# A minibinder for a four-carbon acid sugar kinase domain

The target was the four-carbon acid sugar kinase nucleotide binding domain-containing protein of Ferroplasma acidiphilum.

Target sequence: MDKIGIIIGSLTVITEKQVEYLKRTLRSDSLNIKNCPEIKLFYLQETDFSTVKDMGFISLLMECNALIMSGGETAFCVLNTSGFNYLESEEQILPLISTGTVHGGMLDGKRYVIKGGSLGDDDIYIKLIQHLSINTM

Starting binder sequence: MRAYFVFEDGKGRAYILSVEISSKEDVEEAKKKIKDFLSKGFRPVVPSISRKVPEDIKEFFEKEVLSLLKKHNPEINDFN

Predicted structure:
């Protein structure tokens, strides 16, 4: 797993804390992963997701091996714009999180994570990155 | 207002249901769609609502829908 895209649709206080925890962890090289992935953060500033409908944005996501989509609206917009056919789900790793593989469209074959936007503790993104990195072995 | 729900079928598939809510009648239609997924044994995993909503419809929708979802996934306490 070489590149993980994290797409955030809205910045609640909880999400801001989670993102800041992630950034601190990345700055201190504290992921505890032998082959640390490159992390790309994407913030969607528009509530109508016009940026997601831009195929240039989806092309940036195609460079990622895995996608963490924060929020059901974010996931719906990204996946539908990509032209996906279906999601293959895997066994649930944490409450209220869906993980698996995208089938079809521009994001075909990529791992996905859909998490509720305010779900989880401050370290939630670290746990998700670790999960995605372990399953690539 | 738009609401989004991720359901998992326990057979290796996940689905995203999207509904448009502008009235209480739309809430009843959304409940009907949700109940259809639940009756097939699908588990709700991620409930979400859009960031810009009229507060009165939001409160009614959340009250009516959260109780339904919690019956099938007790971890659900709020929309994200």
């Amino acid at each position: 797993m070489d590149k993980i895209g994290i797409i955030i649709g809205s910045l609640t206080v909880i999400t801001e804390k989670q993102v800041e925890y992630l950034k601190r962890t990345l700055r201190s090289d504290s992921l505890n992963i032998k082959n640390c992935p490159e992390i790309k953060l994407f913030y969607l500033q528009e509530t109508d997701f016009s940026t997601v409908k831009d195929m240039g944005f989806i092309s940036l996501l195609m460079e990622c091996n895995a996608l963490i989509m924060s929020g059901g609206e974010t996931a719906f917009c990204v996946l539908n714009t990509s032209g996906f056919n279906y999601l293959e789900s895997e066994e649930q790793i944490l409450p209220l999180i869906s993980t698996g593989t995208v089938h079809g469209g521009m994001l075909d074959g990529k791992r996905y994570v859909i998490k509720g936007g305010s779900l989880g503790d401050d370290d939630i993104y670290i746990k998700l990155i670790q999960h995605l990195s372990i399953n690539t072995m | 207002m738009r609401a989004y729900f991720v359901f998992e079928d326990g057979k290796g598939r996940a689905y995203i249901l999207s509904v448009e809510i502008s009235s209480k009648e739309d809430v009843e239609e959304a409940k009907k769609k949700i109940k259809d997924f639940l009756s097939k044994g699908f588990r709700p995993v991620v409930p979400s609502i859009s960031r810009k909503v009229p507060e009165d419809i939001k409160e009614f929708f959340e009250k009516e829908v959260l109780s339904l979802l919690k019956k099938h996934n007790p971890e659900i306490n709020d929309f994200n």

All structures and binding effects described here were predicted by computation, and none was measured.

## The paired strands and the neighboring nonpolar surface

The first candidate introduced p.Arg13Glu and p.Ala14Gln into the starting binder, the initial template. Arg13 had touched target Tyr86 and hydrogen-bonded through its backbone to Ser89, while Ala14 had paired backbones with target Leu87. Predicted binding was much weaker. No reliable complex emerged, perhaps because glutamine crowded the strand pairing or the charge reversal was unfavorable.

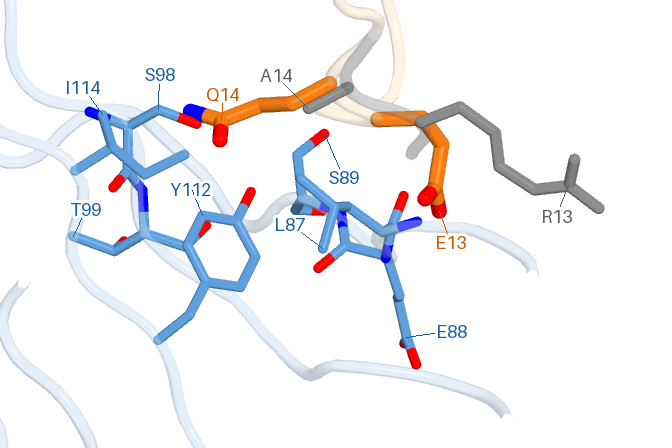
Replacements p.Arg13Glu and p.Ala14Gln are overlaid on the template pose near target Leu87 and Ser89, with old side chains gray, new ones orange and target residues blue. Throughout, dashed lines are the polar contacts of just the one model drawn; the text goes by what most predictions agree on, which may be fewer bonds.

Next came p.Val45His and p.Ile76Phe. Val45 had rested against target Leu96, Ile97 and Ser98, and binder Ile76 against the same leucine. This candidate came out far behind in the prediction. Its placement was uncertain, and either ring may have been too bulky here.

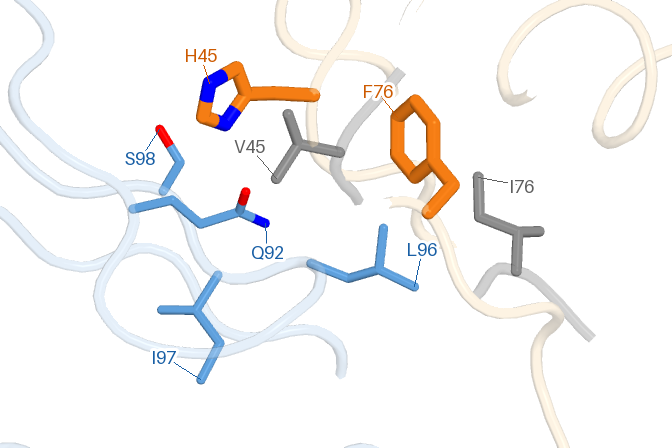
Replacements p.Val45His and p.Ile76Phe appear with target Leu96, Ile97 and Ser98.

## The target helix and the surface around Ile114

The pair p.Tyr4Leu and p.Ser48Ala altered a tyrosine that had touched target Gly72, Glu73 and Phe76, hydrogen-bonding to Glu73, and a serine bonded to the Gly72 backbone. Predicted affinity decreased. Leu4 retained contact with target Gly72 and Phe76, but both hydrogen bonds vanished and binder Ile16 lost its helix contacts, which probably loosened this edge.

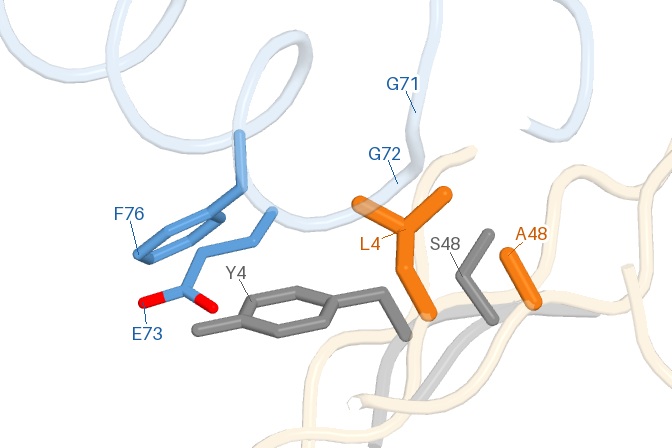
Target Gly72, Glu73 and Phe76 are drawn beside p.Tyr4Leu and p.Ser48Ala.

Another candidate combined p.Val6Ile with p.Arg51Ile. Val6 had contacted target Ile114, while Arg51 had reached target Ser10, Thr47 and the Glu46 backbone. The predicted effect was strongly negative. Without a dependable model of the complex, crowding at position 6 and lost polar contacts at 51 both remained possible causes.

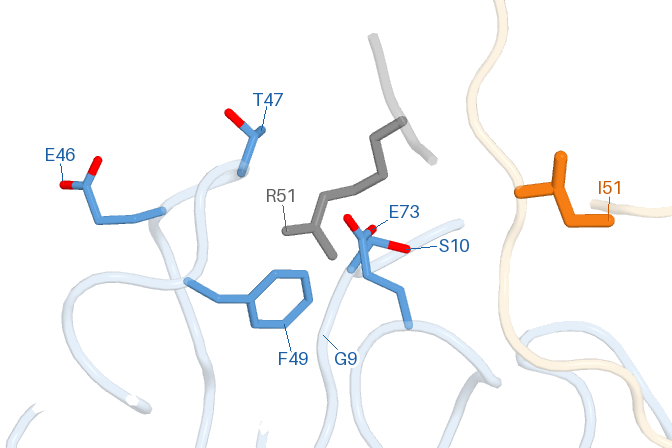
Replacement p.Arg51Ile is overlaid on the template pose near target Ser10, Glu46 and Thr47.

Replacements p.Tyr4Arg and p.Val46Ala changed the tyrosine on the target helix and a valine against target Ile114. The candidate was predicted to bind far worse. Arg4 kept the tyrosine's neighbors without its hydrogen bond, Ala46 only grazed the target, and binder Val45 lost target Ile97 and Ser98. Alanine plausibly left a gap, although arginine may have contributed too.

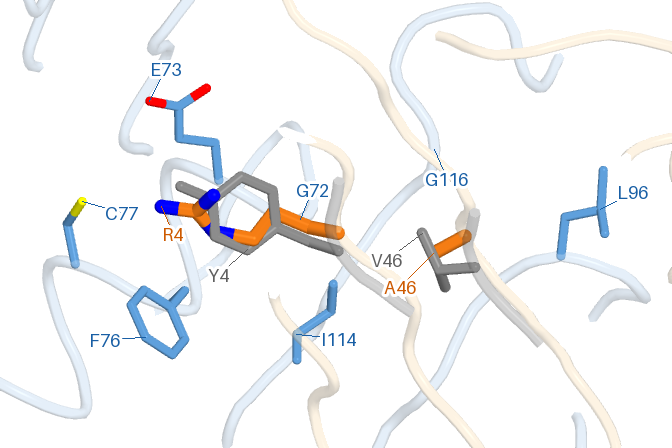
Replacements p.Tyr4Arg and p.Val46Ala appear with target Glu73, Phe76 and Ile114.

With p.Val46Ile and p.Phe61Leu, the valine on target Ile114 changed alongside a binder helix residue that had no persistent target contact. Predicted binding was much stronger, and this candidate became the template. Ile46 touched target Leu96, Ile114, Lys115 and Gly116, while binder Leu61 stayed off the interface. The extra carbon probably filled space and buried more nonpolar surface, outweighing losses that included binder Tyr4's hydrogen bond. The two replacements were not tested separately.

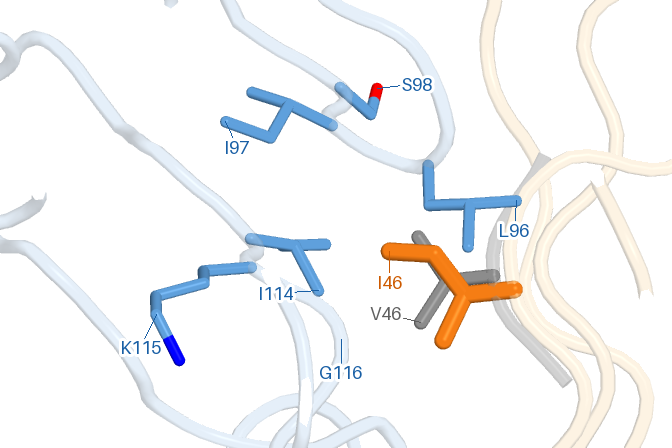
Replacement p.Val46Ile is shown among target Leu96, Ile114, Lys115 and Gly116.

The new template then received p.Tyr4Leu and p.Ser48Ala. Here Tyr4 had lain against target Gly72, Glu73 and Phe76, with binder Ser48 hydrogen-bonded to the Gly72 backbone. Predicted affinity fell sharply. No trustworthy pose was found. Since Tyr4 already lacked its hydrogen bond, its ring or the serine hydroxyl probably mattered.

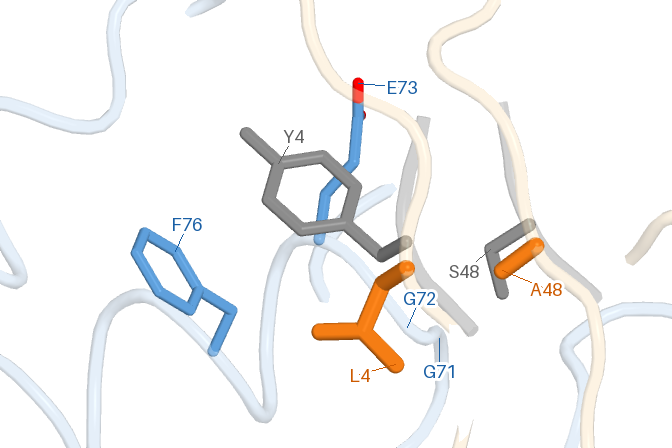
Replacements p.Tyr4Leu and p.Ser48Ala are seen beside target Gly72, Glu73 and Phe76.

The following candidate carried p.Ile16Leu and p.Ile46Ser. Ile16 had touched target Ala75 and Phe76, and binder Ile46 the patch around target Ile114. It finished far behind the template in the prediction. Leu16 instead met target Phe42, Leu44 and Phe57, and binder Ser46 had no lasting contact. Small, polar serine may have failed to anchor the binder, though leucine's different branching could also have mattered.

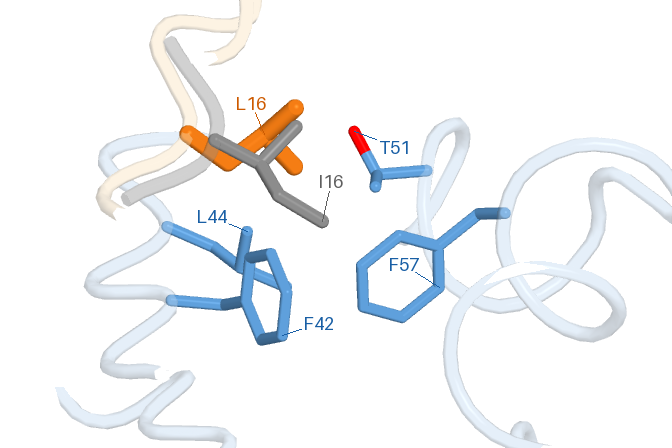
Replacement p.Ile16Leu appears near target Phe42, Leu44 and Phe57, with the template overlaid on the new pose.

## Around target Leu96 and the flanking loops

Replacements p.Val45Glu and p.Glu75Asp affected a valine on target Leu96 and Ile97 and a glutamate on target Pro95 and Leu96. Much weaker binding was predicted. The binder could not be placed reliably. A carboxylate is costly to bury against nonpolar residues, making Glu45 a plausible cause, while aspartate's shorter reach may have added to the loss.

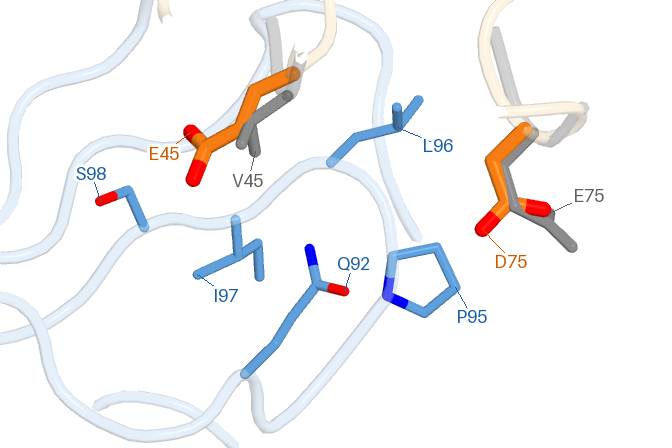
Replacements p.Val45Glu and p.Glu75Asp are overlaid on the template pose near target Pro95, Leu96 and Ile97.

In p.Ser18Gly with p.Val45Thr, the outgoing serine had touched target Phe76, and the valine target Leu96 and Ile97. The predicted effect was large and negative. Gly18 and Thr45 merely brushed the target, despite new hydrogen bonds elsewhere. Threonine resembles valine in shape, so its polarity may have been unwelcome; glycine may also have destabilized its strand.

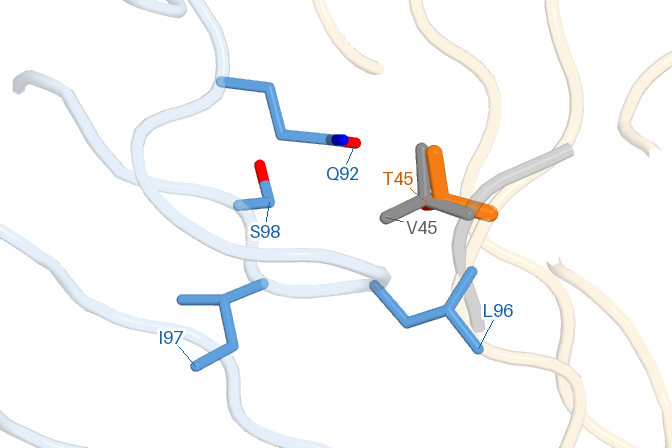
Target Gln92, Leu96 and Ile97 are drawn with p.Val45Thr.

The next pair was p.Glu75Met and p.Asn80Arg. Glu75 had contacted target Pro95 and Leu96, and the binder's terminal Asn80 had hydrogen-bonded to target Ser118. Predicted affinity decreased. Met75 preserved the glutamate's contacts, whereas Arg80 only skimmed the target, suggesting that the lost terminal hydrogen bonds were responsible.

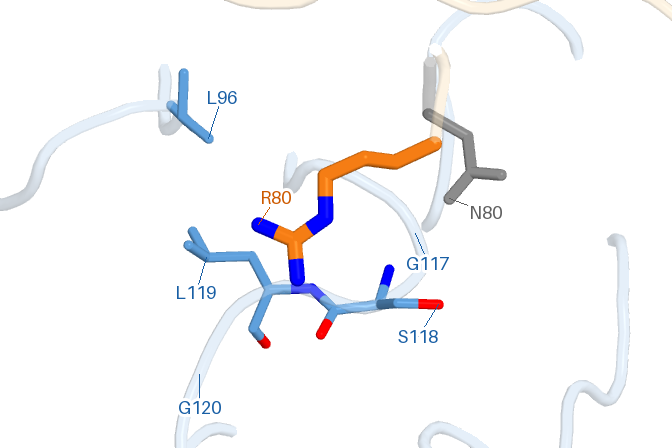
Replacement p.Asn80Arg appears beside target Gly117, Ser118 and Leu119.

A further candidate joined p.Ser18Glu to p.Arg51Asn. Ser18 had touched target Phe76, while binder Arg51 had contacted target Ser10 and formed a salt bridge with Glu46. Predicted binding was essentially unchanged, so the template stayed. Glu18 still met the phenylalanine, and Asn51 hydrogen-bonded to target Ser10, possibly offsetting the lost salt bridge.

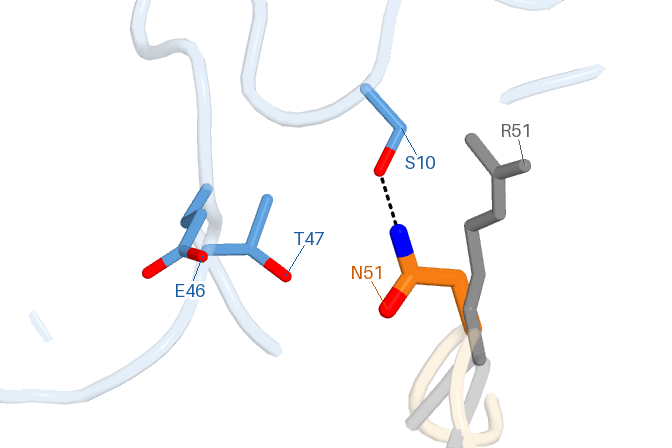
Replacement p.Arg51Asn is shown with target Ser10, Glu46 and Thr47.

Replacements p.Ala3Gly and p.Asn80Gln changed a strand residue without regular target contact and the asparagine bonded to target Ser118. This candidate came out ahead in the prediction and became the template. Gln80 touched target Leu96 and Gly116 and hydrogen-bonded to the backbones of Ser118 and Leu119, although binder Glu75 lost target Leu96. The longer side chain probably positioned its amide better, but a contribution from Gly3 could not be excluded.

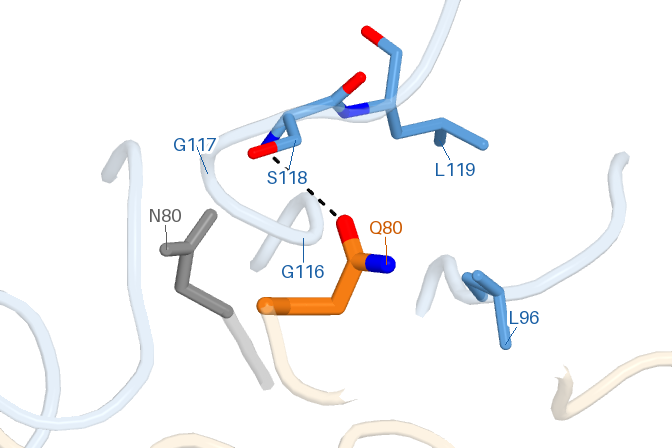
Replacement p.Asn80Gln appears among target Leu96, Gly116, Ser118 and Leu119.

## The binder's sheet and tail

The template next received p.Ala14Leu and p.Glu75Arg. Ala14 had paired with target Leu87, and binder Glu75 had touched target Pro95. Predicted affinity dropped steeply. No credible complex was obtained; leucine may have obstructed strand pairing, with the charge reversal another possible cause.

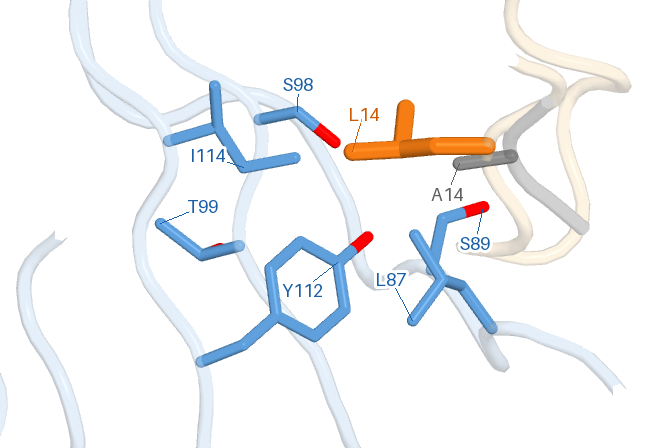
Replacement p.Ala14Leu is overlaid on the template pose near target Leu87, Tyr112 and Ile114.

Then came p.Arg13Met and p.Gln80Val. The arginine had engaged target Tyr86 and Ser89, and the glutamine target Leu96, Gly116, Ser118 and Leu119. The candidate was predicted to bind worse. Met13 reproduced the arginine's contacts, but Val80 retained only target Gly116, pointing to the missing amide as the likelier cause.

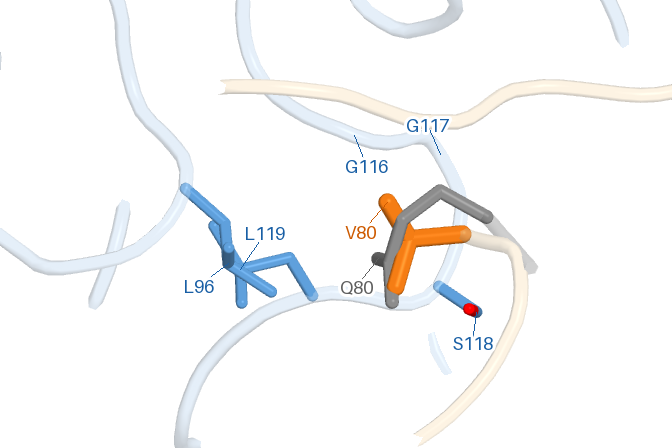
Target Gly116, Ser118 and Leu119 are drawn beside p.Gln80Val.

The combination p.Val6Ala and p.Ala14Leu altered a valine in light contact with target Ser98 and Ile114 and the alanine against target Leu87. Predicted binding weakened greatly. The pose was unresolved. Every enlargement of binder Ala14 had accompanied a large loss, consistent with limited room there, although none was tested alone.

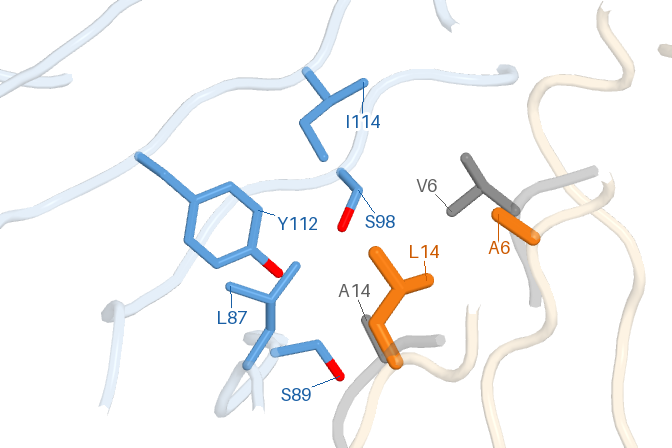
Replacements p.Val6Ala and p.Ala14Leu appear with target Leu87, Ser98 and Ile114.

Another candidate paired p.Arg13Met with p.Val45Glu, replacing the arginine beside target Tyr86 and Ser89 and the valine on target Leu96 and Ile97. The prediction put it far behind. The binder adopted a different pose, with Glu45 disengaged and Met13 against target Leu44, Gln45 and Glu46. Because Met13 had previously kept the original contacts, the charge at binder position 45 was the likelier cause.

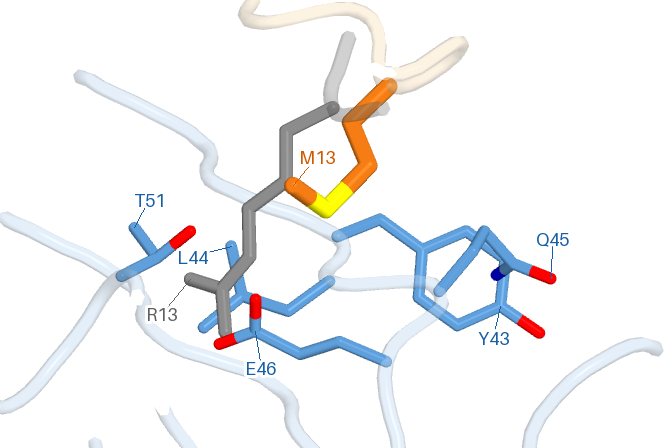
Replacement p.Arg13Met appears near target Leu44, Gln45 and Glu46, with the template overlaid on the new pose.

Replacements p.Ile46Arg and p.Ile76Ala changed one isoleucine seated against target Leu96, Ile114 and Lys115 and another that had grazed Leu96. The predicted effect was strongly negative. The binder shifted, and neither new residue held a target contact. Long, charged arginine probably suited this largely nonpolar site poorly.

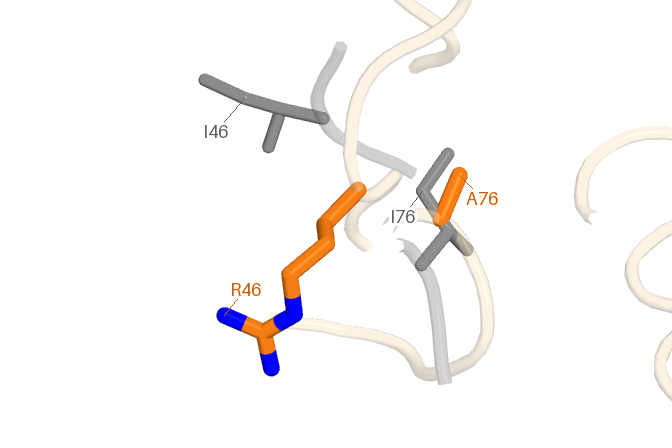
Replacements p.Ile46Arg and p.Ile76Ala are shown with the template overlaid on the new pose and no target residue near enough to draw.

## What the predictions favored

The best design carried p.Ala3Gly, p.Val46Ile, p.Phe61Leu and p.Asn80Gln. It had a confidently modelled interface and was predicted to bind far better than the starting binder.

Its sequence: MRGYFVFEDGKGRAYILSVEISSKEDVEEAKKKIKDFLSKGFRPVIPSISRKVPEDIKEFLEKEVLSLLKKHNPEINDFQ

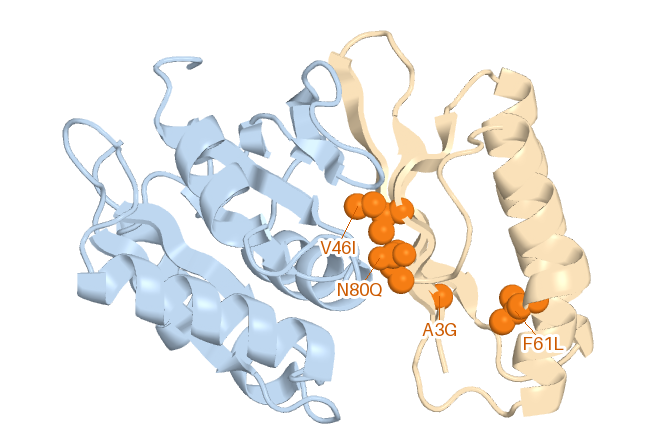
The whole complex shows the target in pale blue, the binder in pale orange and the replaced side chains as orange spheres.

Because replacements came in pairs, preferences at single positions remained inferences. The predictions favored a nonpolar center, with binder Val45 on target Leu96 and Ile97, and binder Ile46 against target Leu96, Ile114 and Lys115. Alongside it, binder residues 12 to 14 paired with the target strand at Leu87 and Ser89, apparently requiring a small side chain at 14.

Against the target helix, the favored binder residues were aromatic Tyr4, nonpolar Ile16 and hydrogen-bonding Ser48. At the binder's terminus, Gln80 supplied an amide within reach of the target backbone at Ser118 and Leu119. Binder positions 18 and 51 tolerated a different pair of polar residues.

The predictions argued against polar or charged residues at binder position 45, small or charged ones at 46, bulk at 14, arginine or valine at 80, and removing the Tyr4 ring together with the Ser48 hydroxyl.